The target is an isomerase from Streptomyces.

Target sequence: MSDITTTVTQYLALWNETDADKRAAGIAELFAPDAPYIDPLAAVEGHEGFGAVVAGAQEQFKGLSFELHGTVDTHHNLARFQWGLVTAPGTEPVAIGFDVLVTGDDGRIKGVYGFLDKVPGA

Starting antibody Fv, numbered sequentially along each chain: VH: EVKLEESGGGLVQPGGSMKLSCVASGFTVSEKDMNWVRQSPEKGLDWVAEILSKKQGGVTHYAESVKGRFTISRDDSKNSVYLQMNNLRPEDTGIYYCTPAEPSESYWGQGTLVTVSA VL: DVVMTQTPLSLPVSLGDQASISCRSSQSPGPYALFTYLHWFLQKPGQSPKLLIYKTSNRASGVPERFSGSGSGTDFTLKISRVEAEDLGVYFCSQSRLFSQTFGGGTKLEIK

Every structure and binding effect described here was computed, not measured.

## Design 1: light-chain 31 and 35

Light-chain P31R/F35R came out far behind the starting design in the prediction. In CDR-L1, P31 had only grazed target L41 and A42, but F35 had nestled among target F61, A95, L116, V119 and P120. The variant could not be placed reliably on the target. Burying a charged arginine in such nonpolar surroundings is costly, making F35R the likelier cause, though it was not tested alone.

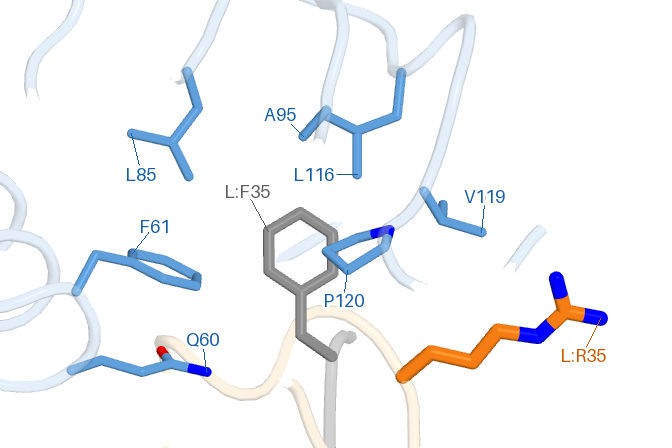
Light-chain F35R near target F61, L116, V119 and P120, with the old side chain gray, the new one orange and target residues blue. In every panel, a dashed line is a polar contact in that particular model; a bond that most other predictions lack is treated as absent in the text.

## Design 2: light-chain 34, 97 and 99

Light-chain L34R/R97I/F99A made a much poorer predicted binder. L34 had rested against target L41, L116 and V119. In CDR-L3, F99 had covered target L64, while R97 had no steady contact. No dependable binding mode emerged. Adding charge at one hydrophobic contact and trimming another to a methyl group could both have contributed.

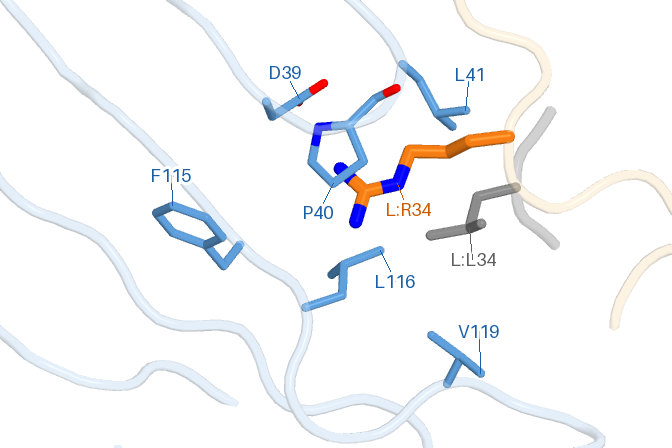
Light-chain L34R near target L41, L116 and V119, with the variant laid onto the earlier design's pose.

## Design 3: light-chain 31, 32 and 99

Light-chain P31A/Y32N/F99Y was predicted to be very harmful. Y32 had hydrogen-bonded to target D39 and, through its backbone, to Q60, while its ring lay against L41, A57 and F61. Asparagine can form hydrogen bonds but lacks that reach and broad surface, which may explain why the modelled complex became uncertain. The added hydroxyl at 99 and the loss of proline at 31 could also have mattered.

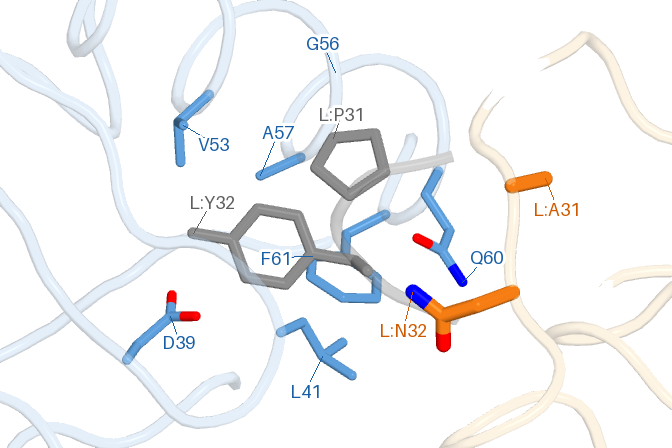
Light-chain Y32N/P31A near target D39, L41, A57 and F61, with the variant laid onto the earlier design's pose.

## Design 4: light-chain 32 and 99

Light-chain Y32M/F99K was expected to hurt badly. Methionine kept position 32 hydrophobic but offered no hydroxyl for target D39, and lysine put a charge where a ring had met target L64. The binder's placement was again unreliable, possibly because both aromatic contacts were given up together.

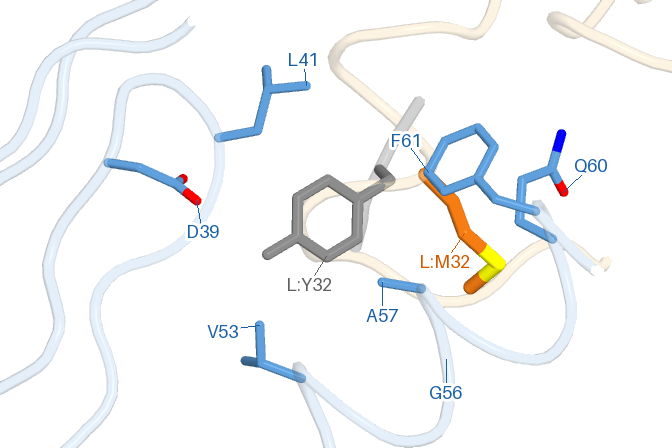
Light-chain Y32M near target D39, L41, A57 and F61.

## Design 5: heavy-chain 53, light-chain 36 and 38

Heavy-chain S53R with light-chain T36S/L38F came out ahead in the prediction. In CDR-H2, S53 had made no lasting contact, whereas the longer arginine hydrogen-bonded to the backbone of G121 and A122 at the target's C-terminus. Heavy-chain Q56 and E102 also gained hydrogen bonds, to target E92 and the A122 backbone respectively.

Light-chain T36S gave up a hydrogen bond to target Q60, and position 38 had no steady contact before or after. Arginine's reach is thus the most visible explanation, although the mutations were not separated. All three were kept, and this design became the current lead.

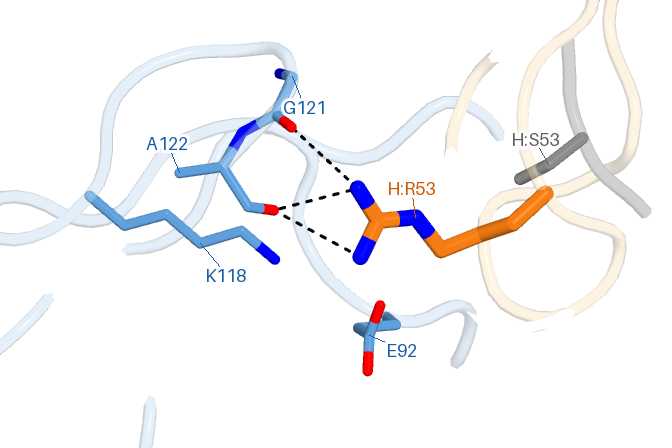
Heavy-chain S53R near target E92, K118, G121 and A122.

## Design 6: heavy-chain 53, light-chain 37 and 55

Heavy-chain R53H with light-chain Y37E/K55N fell far behind the current lead in the prediction. Histidine only brushed target E92, losing arginine's bonds to G121 and A122, and the bonds recently gained by heavy-chain Q56 and E102 disappeared too. Both light-chain positions lost a faint contact with target V119. Histidine was probably too short to sustain the polar network.

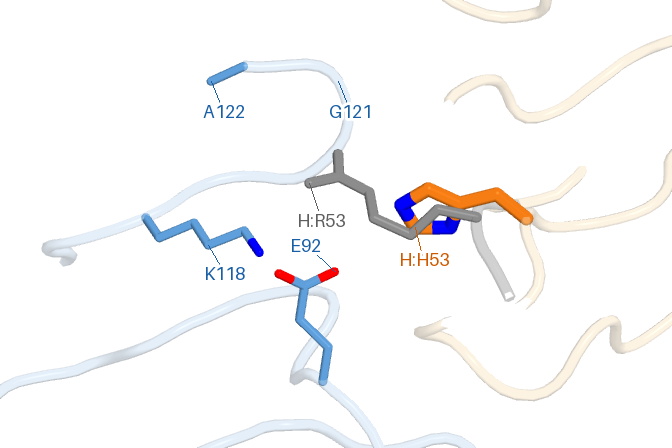
Heavy-chain R53H near target E92, G121 and A122.

## Design 7: heavy-chain 53 and 56, light-chain 99

Heavy-chain R53D/Q56I with light-chain F99R was a far poorer predicted binder. Q56 had hydrogen-bonded to target T87, E92 and the P93 backbone, and leaned on V94. Isoleucine has no polar side-chain group, aspartate brought negative charge toward target E92, and arginine replaced the ring beside target L64. With no trustworthy model of the complex, any of these may have been responsible.

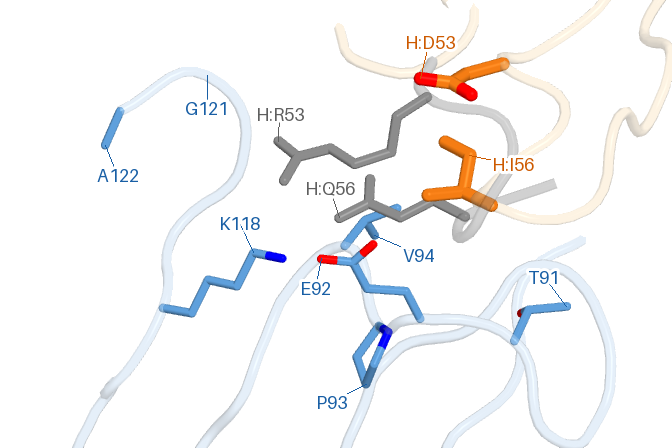
Heavy-chain Q56I/R53D near target E92, P93, V94, G121 and A122.

## Design 8: heavy-chain 53, light-chain 32 and 33

Heavy-chain R53T with light-chain Y32F/A33P was predicted to be harmful. Threonine made no steady target contact, and heavy-chain Q56 and E102 lost their bonds to target E92 and A122. Phenylalanine still lay along the target helix at V53, G56 and Q60 but could not hydrogen-bond to D39. Position 33 remained peripheral. Light-chain Y37 and K55 gained contacts with target G121, apparently too little to offset the losses.

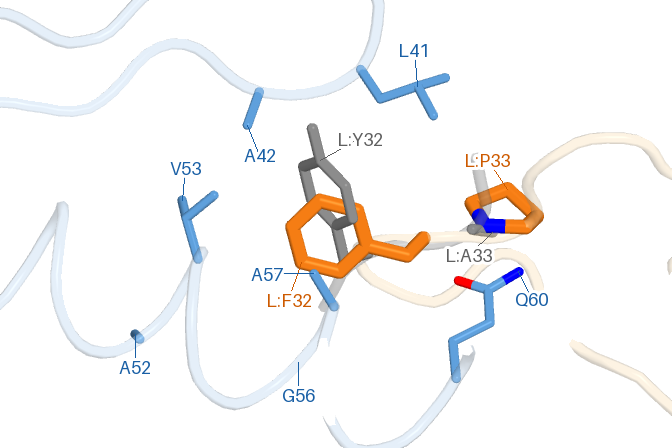
Light-chain Y32F/A33P near target L41, V53, G56 and Q60.

## Design 9: light-chain 31, 33 and 101

Light-chain P31T/A33S/Q101W was expected to help. T31 made glancing contact with target L41 and Q60, S33 did so much as alanine had, and position 101 had no steady contact in either form. Light-chain Y32 gained contact with target L41 but lost its backbone bond to Q60, while heavy-chain E102 let go of target G121 and A122.

These contacts do not clearly explain the gain, though replacing proline may have let CDR-L1 settle differently. The current lead took on all three mutations.

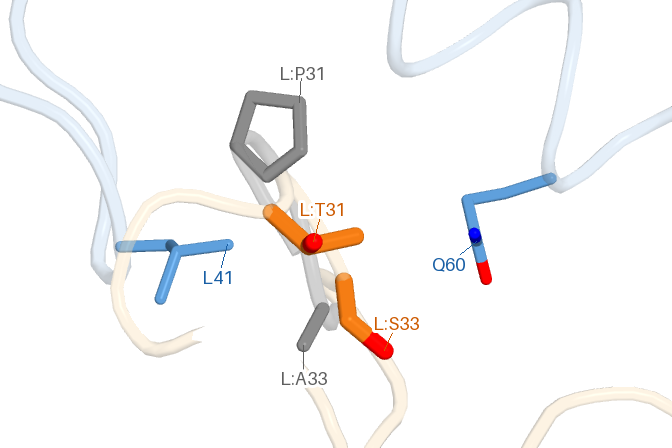
Light-chain P31T/A33S near target L41 and Q60.

## Design 10: heavy-chain 59 and 103, light-chain 32

Heavy-chain V59L/P103Q with light-chain Y32F came out behind in the prediction. Leucine met target T87 as valine had, and Q103 traded proline's contact with target G121 for a hydrogen bond to the P120 backbone. F32, however, lost the bond to target D39 and most of tyrosine's close packing. A salt bridge that heavy-chain R53 had by now formed with target E92 also broke. Together with design 8, this suggests that the tyrosine hydroxyl matters, although Y32F was never tried alone.

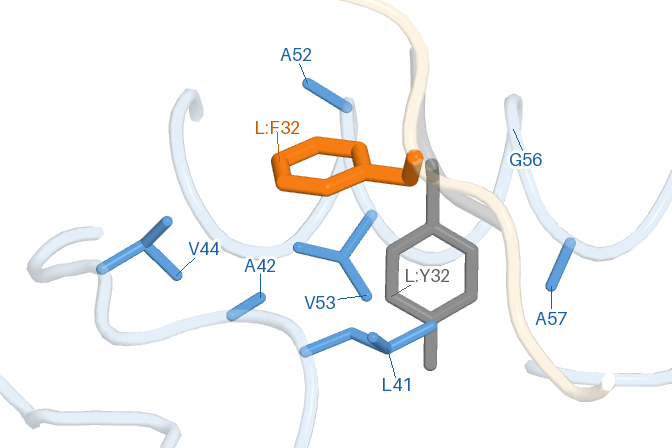
Light-chain Y32F near target L41, A42, V53 and A57.

## Design 11: heavy-chain 101, light-chain 97

Heavy-chain A101T with light-chain R97N gave a better predicted binder. In CDR-H3, alanine had scarcely reached target G121, while the larger threonine sat against it. Glycine leaves its backbone exposed, so a little extra bulk plausibly improved the fit.

Position 97 had no steady target contact either way, but an indirect effect remains possible: light-chain T31 closed on target Q60, and Y32 gained F61 while releasing A42. Both mutations were carried into the current lead.

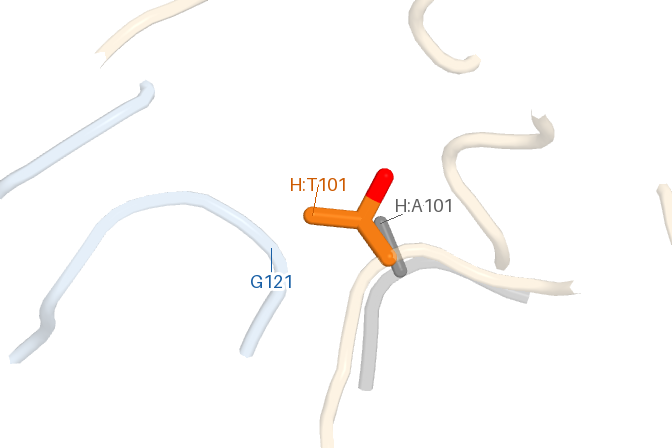
Heavy-chain A101T beside target G121.

## Design 12: heavy-chain 53 and 55, light-chain 31

Heavy-chain R53N/K55N with light-chain T31Y was predicted to be strongly harmful. N55 preserved lysine's backbone bond and packing with target E92. N53 lost the salt bridge to E92 and the bonds to G121 and A122, and heavy-chain Q56 and T101 lost contacts as well.

Y31 made extensive contact with target L41, V53, A57 and F61 and hydrogen-bonded to D39, but light-chain Y32 lost its own bond to D39. The new tyrosine seems largely to have taken over its neighbor's role, adding too little to repay the heavy-chain losses.

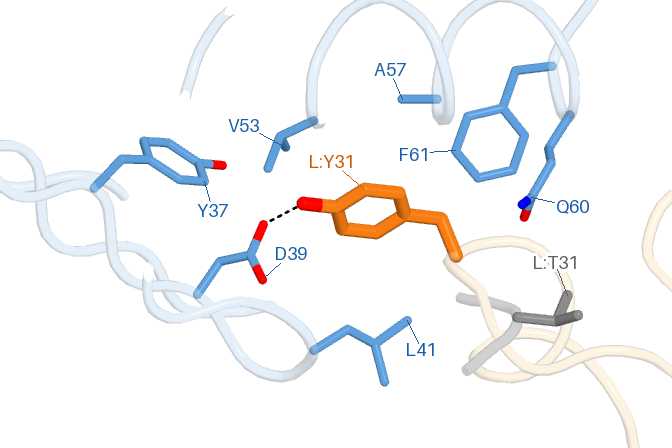
Light-chain T31Y near target D39, L41, V53, A57 and F61, with the old binder laid onto the new pose.

## Design 13: heavy-chain 52, light-chain 35 and 99

Heavy-chain L52W with light-chain F35L/F99W was expected to hurt severely, although every replacement was hydrophobic. L52 had only skimmed target T87 and V94, F99 had covered L64, and F35 had filled the space among F61, L85, A95, L116, V119 and P120. No convincing complex was obtained. Leucine may have underfilled that space, or either tryptophan may have crowded its surroundings.

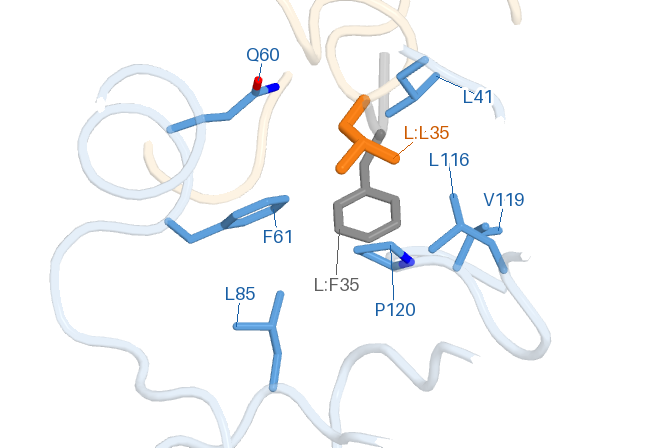
Light-chain F35L near target F61, L85, L116, V119 and P120.

## Design 14: heavy-chain 53, light-chain 31 and 98

Heavy-chain R53P with light-chain T31G/L98F came out far behind in the prediction. Proline lost all of arginine's target contacts, and glycine no longer met target Q60. F98 kept leucine's contacts with target F61 and P120 and added L64, L85 and V94. However, light-chain Y32, L34 and F35 lost contact with target F61, P40 and L85 respectively, so the larger ring may have displaced its neighbors. Heavy-chain D33 gained a hydrogen bond to target G121, which apparently did not make up for the missing arginine.

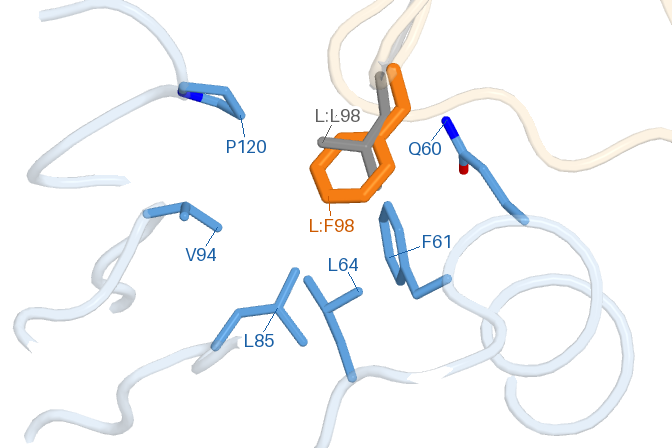
Light-chain L98F near target F61, L64, L85, V94 and P120.

## What the predictions favor

Design 11 was the best overall, a far better predicted binder than the start, with a confidently modelled interface. It carried heavy-chain S53R/A101T and light-chain P31T/A33S/T36S/L38F/R97N/Q101W.

Final sequence: VH: EVKLEESGGGLVQPGGSMKLSCVASGFTVSEKDMNWVRQSPEKGLDWVAEILRKKQGGVTHYAESVKGRFTISRDDSKNSVYLQMNNLRPEDTGIYYCTPTEPSESYWGQGTLVTVSA VL: DVVMTQTPLSLPVSLGDQASISCRSSQSPGTYSLFSYFHWFLQKPGQSPKLLIYKTSNRASGVPERFSGSGSGTDFTLKISRVEAEDLGVYFCSQSNLFSWTFGGGTKLEIK

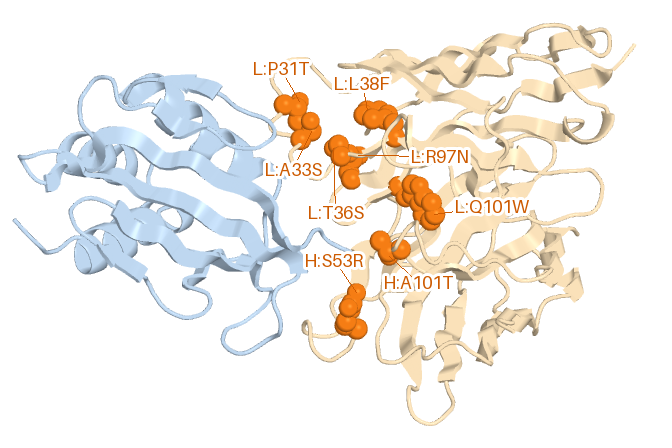
The whole final complex, with the target pale blue, the binder pale orange and side chains that differ from the start as orange spheres.

Because mutations came in groups, the preferences at single positions are inferences. On the light chain, the predictions favor a close-fitting hydrophobic cluster: phenylalanine at 35 among target F61, L85, L116 and V119, leucines at 34 and 98, and phenylalanine at 99 against target L64. Position 32 appears to need tyrosine, with a ring for the target helix and a hydroxyl for D39.

On the heavy chain, they favor long, positively charged arginine at 53, reaching target E92 and the G121 and A122 backbone despite the like charge of nearby target K118. Every design that replaced it fell behind. Glutamine at 56 and the backbone at 55 add hydrogen bonds around target E92, and threonine at 101 fits against target G121.

The predictions argue against putting charge into the hydrophobic cluster, resizing its aromatic residues, removing the light-chain Y32 hydroxyl or shortening heavy-chain R53. They favor keeping those anchors and varying the positions around them that make little target contact.